# Antibody Fv variants against a barstar domain-containing protein

The target was a bacterial barstar (barnase inhibitor) domain-containing protein.

Target sequence: MKRKEITINGDNFNDADGFRNEINRVLTIGEGSTWMTWYNLDAFNDFLHGGFGVHEYGEPIKLIWENANKSKNVLGHKAATSYYENILKRCHPKNRTKLNELLENAKQEKGDTLFDIIIHIIKEHEDIELLLR

Starting Fv, numbered sequentially along each chain: VH: EVQLVQSGAEVKKPGESLKISCKGSGYLFVLLIIGWVRQMPGKGLEWMGLISFGDSDAEYSPSFQGQVTISADKSITTAYLQWSSLKASDTAMYYCARYPEYYGGVLLSWGQGTLVTVSS VL: DIVMTQTPLSSPVTLGQPASISCRSSQSLVDSDGYTQLSWLQQRPGQPPRLLIYELSNRASGVPDRFSGSGAGTDFTLKISRVEAEDVGVYYCMQTLEYPHTFGGGTKVEIK

Structure prediction before any mutation:
Amino acid sequence: MKRKEITINGDNFNDADGFRNEINRVLTIGEGSTWMTWYNLDAFNDFLHGGFGVHEYGEPIKLIWENANKSKNVLGHKAATSYYENILKRCHPKNRTKLNELLENAKQEKGDTLFDIIIHIIKEHEDIELLLR
Amino acid sequence: EVQLVQSGAEVKKPGESLKISCKGSGYLFVLLIIGWVRQMPGKGLEWMGLISFGDSDAEYSPSFQGQVTISADKSITTAYLQWSSLKASDTAMYYCARYPEYYGGVLLSWGQGTLVTVSS
Amino acid sequence: DIVMTQTPLSSPVTLGQPASISCRSSQSLVDSDGYTQLSWLQQRPGQPPRLLIYELSNRASGVPDRFSGSGAGTDFTLKISRVEAEDVGVYYCMQTLEYPHTFGGGTKVEIK
């Protein structure tokens, strides 16, 4: 059976907030959940599973990321820094030390970018074929 | 939500050892925190402790300190609950549950449970 | 340890009628950031627990709006505005302010 194709268009965003809006546009049909914020990767992971109106839960898909090189640049270490700063405000206490390490690395332009983190999450889904263009 | 898959039901005798598992999937595991909860037959929920994959450090309820071992294998995103010598009073349903990275302190998703029966 | 006390132990309710479950903590559950670390869980017969409400009053994803949480200080309430057949089960409050995390004793909601 041919996989449903879903396109993330890198031309549609220039920052992390824009990326959140693009994911909302392509993976959901207007779900009014408080969990749909950029700063909640649990929500992003849930959208990848499906069941939000675009693909069925567990339905195999082909995820096509257009202009991924631009996205790699705009979702860089500065975006990762902002991500870690936000989750540190309300993270589990056991995660504080690790998150501070990740934050300090991101500030020094070391470790994973936000793009890298997003790609890792996508690649953990066996039912998703990811194409970066 | 992160899917948590627990190992199957166990029937054991007093004095035997046991290690049950809880496998996470599809997520960045360095921030994964897994809690263990006991439910004795016909009873309520009891928090046993948790394990942080980031630092491999466990926290225990005082009621379970020294009674069980909570551990993790990062390479396969799996948490464990282990007894060196089971007692009949260990007969219970054991759940694992995930704490979210962002909201802290909330058990967001739960495994299906592992029934452990310890009898002569 | 923070003691969580639930009442009633059992709440038989006619379908379509409201139910109210109380939980009291032995100390304040407000953290240093001003959030109340109190959650409500539902356990349907034969199923694992399910998160309903977190941080006092926020509904978890997929939880119907007939469920609401409220409270202040050490007194907390879960309300079901119109009980449906699928709401049968045991409800637990849980504090996650400090270790050990602790549960209330549970309240069984059943149809009379």

All structures and outcomes described here were computed, and none was measured in an experiment.

## Heavy-chain Y99W/Y103F

The first candidate combined heavy-chain Y99W/Y103F and left predicted binding about the same as in the starting design, which remained the reference. Heavy-chain Tyr99 had rested against target His92, but the larger tryptophan found no lasting partner. Heavy-chain Tyr103 had lain against target Arg90, whereas phenylalanine only grazed Arg90 and Cys91.

The antibody also shifted on the target, losing a hydrogen bond from heavy-chain Glu101 to target Tyr83 and gaining one from light-chain Tyr99 to target His92. The gains and losses may have roughly cancelled.

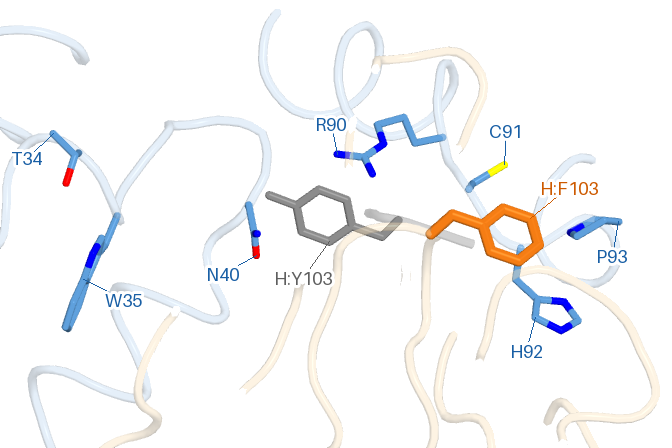
Heavy-chain Y103F is shown with the old side chain in gray, the new one in orange, and target residues including Arg90, Cys91 and His92 in blue. The close-ups each come from a single predicted structure, whose polar contacts are dashed; the text goes by what most predictions agree on, which may be fewer bonds.

## Heavy-chain S52D/Y102R

With heavy-chain S52D/Y102R, the modelled interface deteriorated. In the reference, heavy-chain Ser52 sat against target Lys94, and heavy-chain Tyr102 against target Tyr39 and Ile87. The candidate could not be placed reliably on the target, so its new contacts were unknown. Arginine may have been a poor substitute for an aromatic ring on that largely nonpolar patch, but either replacement could have been responsible. Neither was kept.

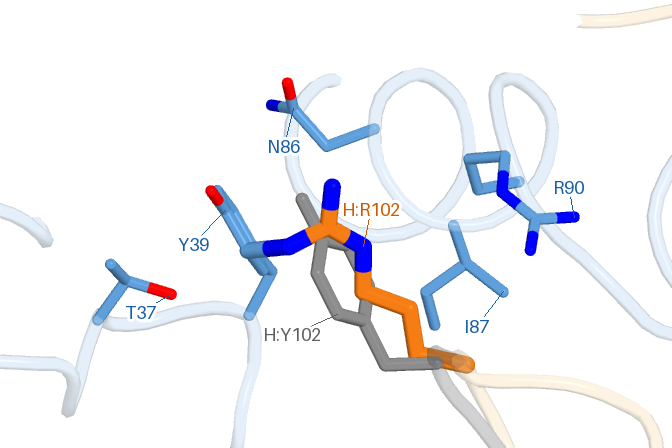
Heavy-chain Y102R is shown with target Tyr39, Asn86, Ile87 and Arg90.

## Heavy-chain L108V

Shortening a CDR-H3 side chain through heavy-chain L108V made no appreciable difference to predicted binding. Leucine had only brushed target Asp42, and valine made no consistent contact at all. A glancing touch between a hydrocarbon and a charged residue probably offered little to lose. The reference stayed as it was.

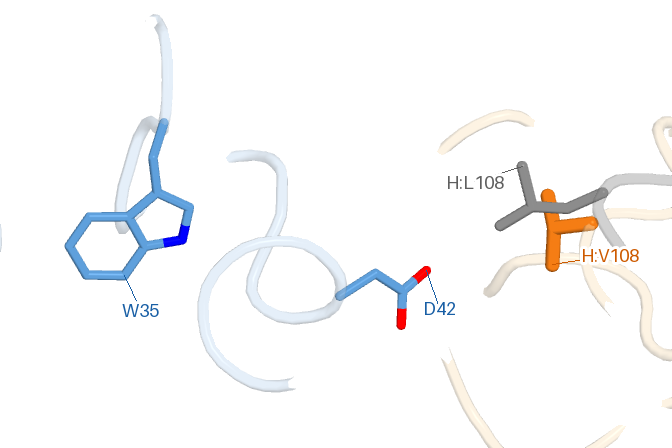
Heavy-chain L108V is shown with target Trp35 and Asp42.

## Heavy-chain S52E

Heavy-chain S52E, in CDR-H2, was predicted to weaken binding and was set aside. Serine had fitted against target Lys94, while the glutamate candidate yielded no trustworthy arrangement of the complex.

An acid beside a lysine can look attractive, but heavy-chain Asp57 and Glu59 already formed salt bridges with this one. A third carboxylate may have crowded the site or repelled its neighbours. That inference also fitted the earlier candidate containing aspartate at this position.

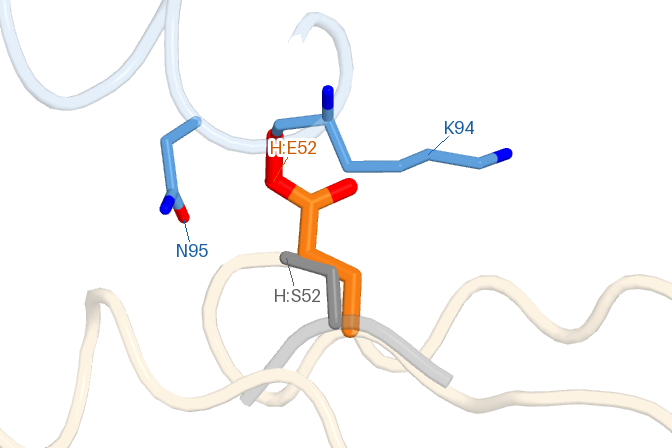
Heavy-chain S52E is shown with target Lys94 and Asn95.

## Heavy-chain G54H

The next replacement, heavy-chain G54H, improved the modelled interface greatly. Glycine at this CDR-H2 position had made no persistent contact. Histidine formed a hydrogen bond to the backbone of target Lys94 and lay against target Lys98. Its ring offers both polar nitrogens and a flat face for a lysine's hydrocarbon stem, which plausibly explained the gain.

Elsewhere, heavy-chain Tyr102 picked up contacts with target Asn86 and Arg90, while heavy-chain Tyr103 lost its packing against that arginine. This candidate became the reference.

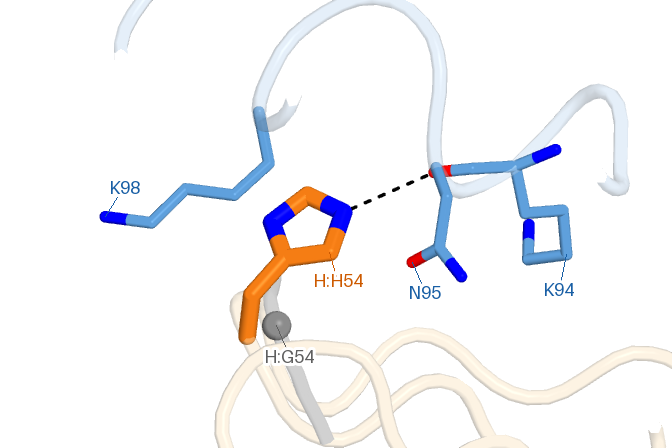
Heavy-chain G54H is shown with target Lys94, Asn95 and Lys98.

## Light-chain E55Q

Predicted binding weakened when light-chain E55Q was introduced into CDR-L2. Glutamate had formed a salt bridge with target Arg90, and glutamine made only faint contact with it. Because the two side chains are nearly the same size, the missing charge was the likeliest cause, although heavy-chain Glu59 also stopped packing against target Lys94. The reference kept its glutamate.

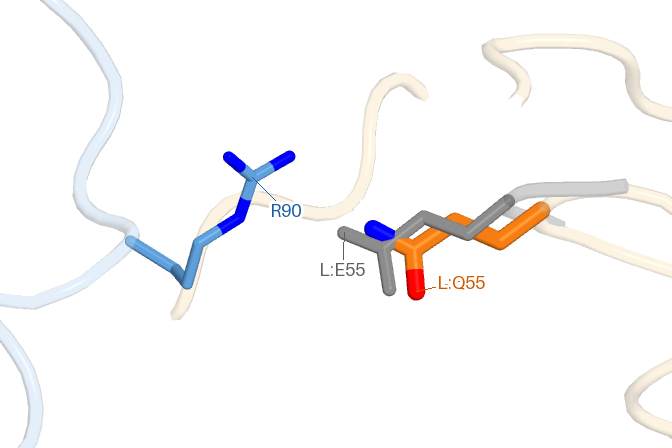
Light-chain E55Q is shown with target Arg90.

## Heavy-chain E101P

Heavy-chain E101P, in CDR-H3, was predicted to strengthen binding. In the reference, this glutamate lay close to target Asp42, placing two negative charges together. Proline made only light contact with target Asp42, Ile87 and Cys91, so relief of repulsion seemed a better explanation than new packing. Its ring may also have constrained the loop usefully.

Nearby, heavy-chain Tyr102 exchanged its contacts with target Asn86 and Arg90 for a hydrogen bond to target Asn40, and heavy-chain Tyr103 settled back against the arginine. Packing between heavy-chain Glu59 and target Lys94 was lost here too, suggesting that it was dispensable. E101P joined G54H in the reference.

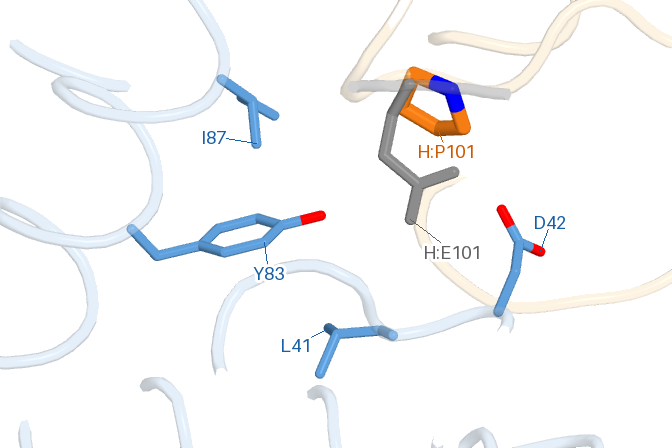
Heavy-chain E101P is shown with target Leu41, Asp42, Tyr83 and Ile87.

## Heavy-chain F29S/light-chain H101Y

Pairing heavy-chain F29S with light-chain H101Y improved the modelled interface, and both were carried forward. In CDR-L3, histidine had scarcely reached target His92, whereas the longer tyrosine formed a hydrogen bond to it. Neither phenylalanine nor serine at heavy-chain position 29 made sustained contact with the target.

Hydrogen bonds disappeared between light-chain Tyr99 and target His92, and between the heavy-chain Gly26 backbone and target His120. The new tyrosine bond was the most visible gain, but serine could have acted indirectly through the shape of CDR-H1, so the credit belonged to the pair.

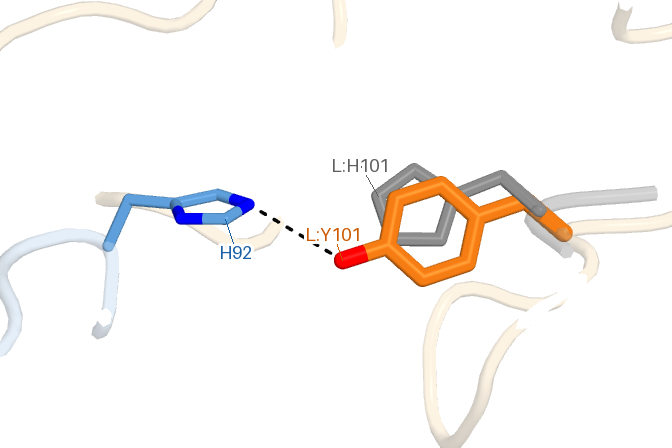
Light-chain H101Y is shown with target His92.

## Heavy-chain R98K

After heavy-chain R98K, predicted binding was essentially unchanged. Lysine preserved the salt bridge that arginine had made with target Asp42, suggesting that positive charge mattered more here than the group carrying it. The heavy-chain Gly26 backbone gained a hydrogen bond to target Glu124, while heavy-chain Leu31 lost its packing against target Lys98. The reference retained arginine.

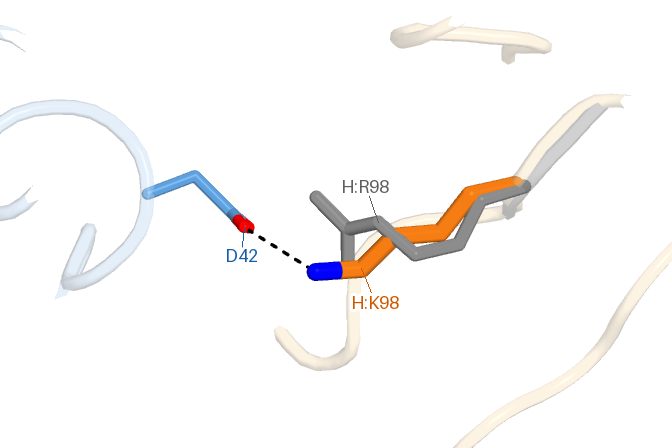
Heavy-chain R98K is shown with target Asp42.

## Heavy-chain Y103F

Tried on its own, heavy-chain Y103F left the modelled interface about level with the reference and was not adopted. Phenylalanine lay against target Arg90 as tyrosine had, so the hydroxyl appeared to add little. Elsewhere, heavy-chain Glu1 came near the similarly charged target Asp46, and heavy-chain Tyr102 no longer pressed against target Asp42, with no clear net cost.

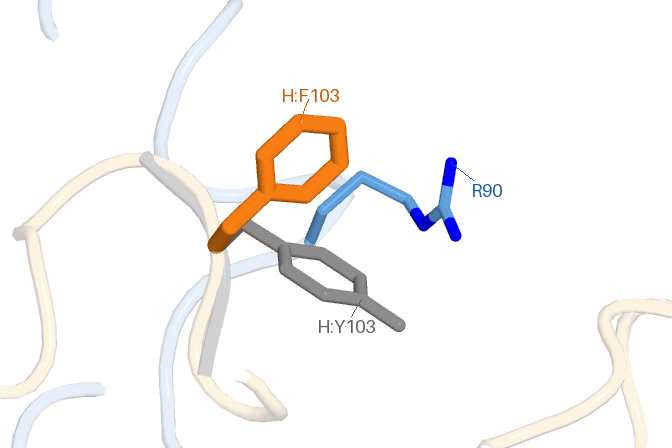
Heavy-chain Y103F is shown with target Arg90.

## Light-chain Y99S

Light-chain Y99S was predicted neither to strengthen nor to weaken binding noticeably, and the reference stood. By this stage the CDR-L3 tyrosine only skimmed target His92 and Lys94, and serine kept no regular contact. The hydrogen bond from light-chain Tyr101 to target His92 also vanished, a further reason not to attribute the earlier paired gain to that bond alone.

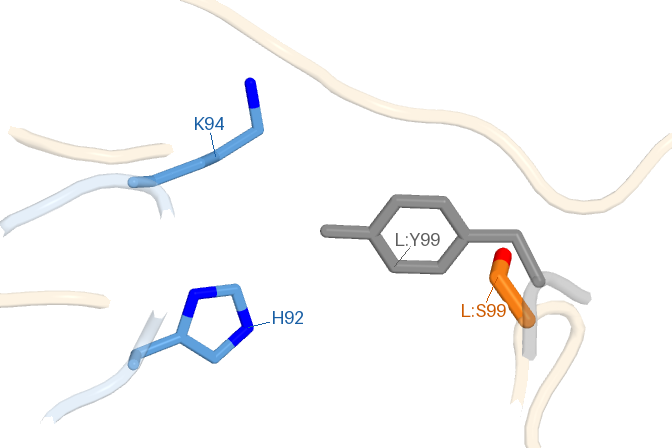
Light-chain Y99S is shown with target His92 and Lys94.

## Heavy-chain Y103T/L108V

The candidate carrying heavy-chain Y103T/L108V showed little change in predicted binding. Threonine replaced the ring's packing against target Arg90 with slight touches on Arg90, Cys91 and His92. Heavy-chain Leu108, which now rested against target Asp42, gave way to a valine that hardly reached it. A new hydrogen bond from light-chain Ser61 to target Asp46 may have compensated, or the lost packing may have been worth little. Neither replacement was carried forward.

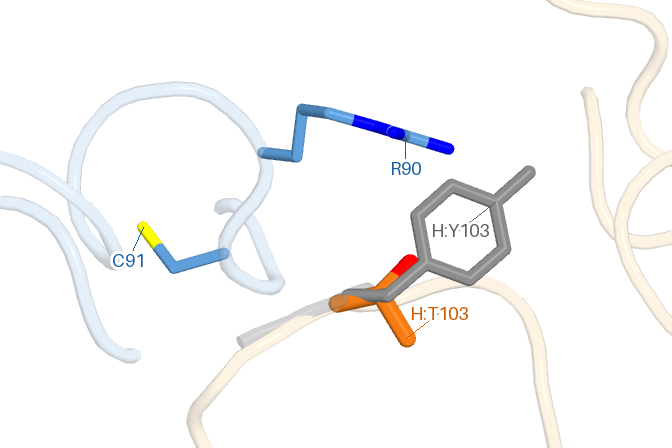
Heavy-chain Y103T is shown with target Arg90 and Cys91.

## Heavy-chain L31Y

With heavy-chain L31Y in CDR-H1, the modelled interface deteriorated sharply. Leucine had nestled among Asn95, Lys98, Leu99 and Leu102 on a target helix. Tyrosine retained the backbone hydrogen bond to target Asn95 but packed against only Leu99. Its long, flat ring and polar tip probably fitted this surface less well than a branched aliphatic side chain.

Heavy-chain Tyr102 also lost its hydrogen bond to target Asn40 and its packing against Asp42, meeting target Tyr39 instead. Leucine stayed in the reference.

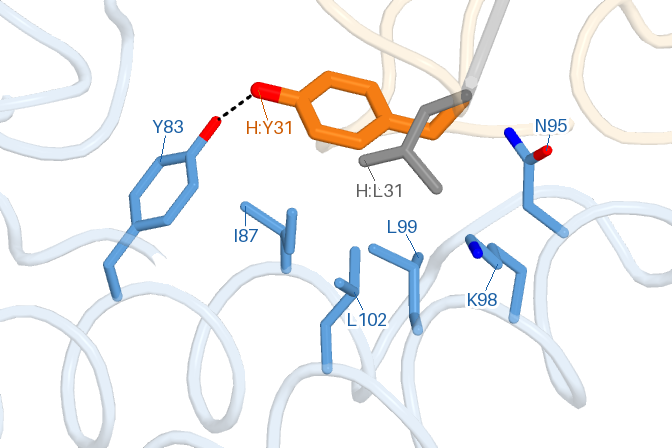
Heavy-chain L31Y is shown with target residues including Asn95, Lys98, Leu99 and Leu102.

## Heavy-chain L108F

Heavy-chain L108F had no clear effect on predicted binding and was not retained. Phenylalanine lay against target Asp42 much as leucine had. A salt bridge appeared between light-chain Asp31 and target Arg90, and the contacts did not explain why it brought no benefit. Together with the valine candidates, this suggested a position tolerant of different hydrophobic sizes.

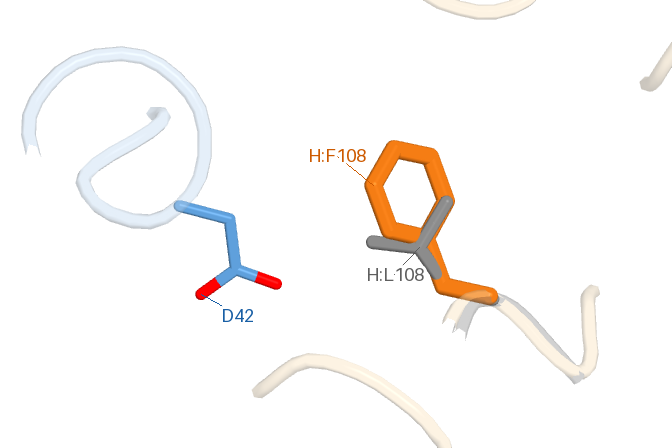
Heavy-chain L108F is shown with target Asp42.

## Heavy-chain Y102D/G104P

Heavy-chain Y102D/G104P was predicted to weaken binding severely, so the reference was unchanged. Tyrosine had hydrogen-bonded to target Asn40 and packed against Asn40, Asp42 and Ile87. Aspartate kept only the Ile87 packing and brought a negative charge close to target Asp42. Glycine had made a backbone-to-backbone hydrogen bond with target Arg90, whereas proline, which lacks an amide hydrogen and restricts backbone shape, merely grazed target Arg90 through Pro93.

Heavy-chain Glu1 also lost its backbone bond to target Asp46. A new backbone bond between heavy-chain Pro101 and target His92, and renewed packing of heavy-chain Glu59 against target Lys94, did not make up the difference. Both replacements had plausible costs, which could not be separated.

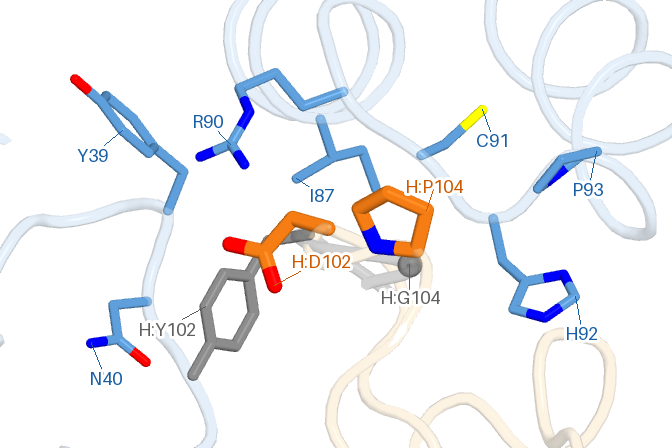
Heavy-chain Y102D/G104P is shown with target residues including Asn40, Ile87, Arg90 and His92.

## The resulting design and what the predictions favored

The best design overall carried heavy-chain F29S/G54H/E101P and light-chain H101Y. Its interface was modelled with confidence and was greatly improved over that of the starting Fv.

Final sequence: VH: EVQLVQSGAEVKKPGESLKISCKGSGYLSVLLIIGWVRQMPGKGLEWMGLISFHDSDAEYSPSFQGQVTISADKSITTAYLQWSSLKASDTAMYYCARYPPYYGGVLLSWGQGTLVTVSS VL: DIVMTQTPLSSPVTLGQPASISCRSSQSLVDSDGYTQLSWLQQRPGQPPRLLIYELSNRASGVPDRFSGSGAGTDFTLKISRVEAEDVGVYYCMQTLEYPYTFGGGTKVEIK

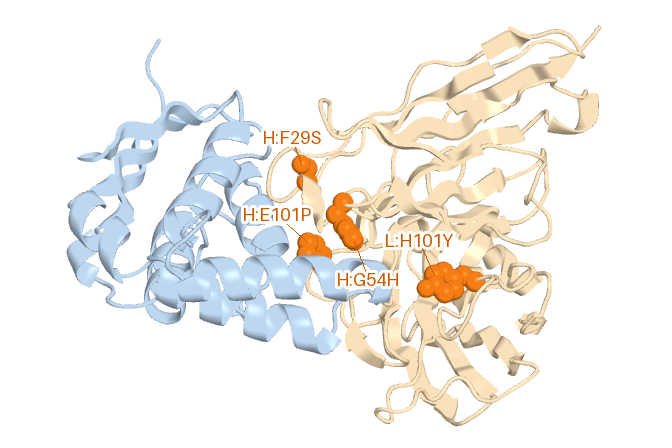
The whole final complex is shown with the target in pale blue, the binder in pale orange, and side chains that differ from the start as orange spheres.

Along the target helix running through Lys94 to Leu102, the predictions favored a branched hydrophobic residue, leucine, at heavy-chain position 31, and a histidine able to pack and hydrogen-bond at heavy-chain position 54. The favored design also matched charges, with heavy-chain Asp57 facing target Lys94, light-chain Glu55 facing target Arg90, and heavy-chain Arg98 facing target Asp42, where lysine served about as well.

In CDR-H3, the models preferred uncharged proline to glutamate at position 101, and favored keeping the Tyr102 and Gly104 pair. Heavy-chain Ser29 and light-chain Tyr101 were supported only in combination. Heavy-chain positions 103 and 108 and light-chain position 99 tolerated the replacements tried.

The predictions argued against acids near target Asp42, another acid at heavy-chain position 52, a bulky tyrosine at heavy-chain position 31, and removal of the charge on light-chain Glu55.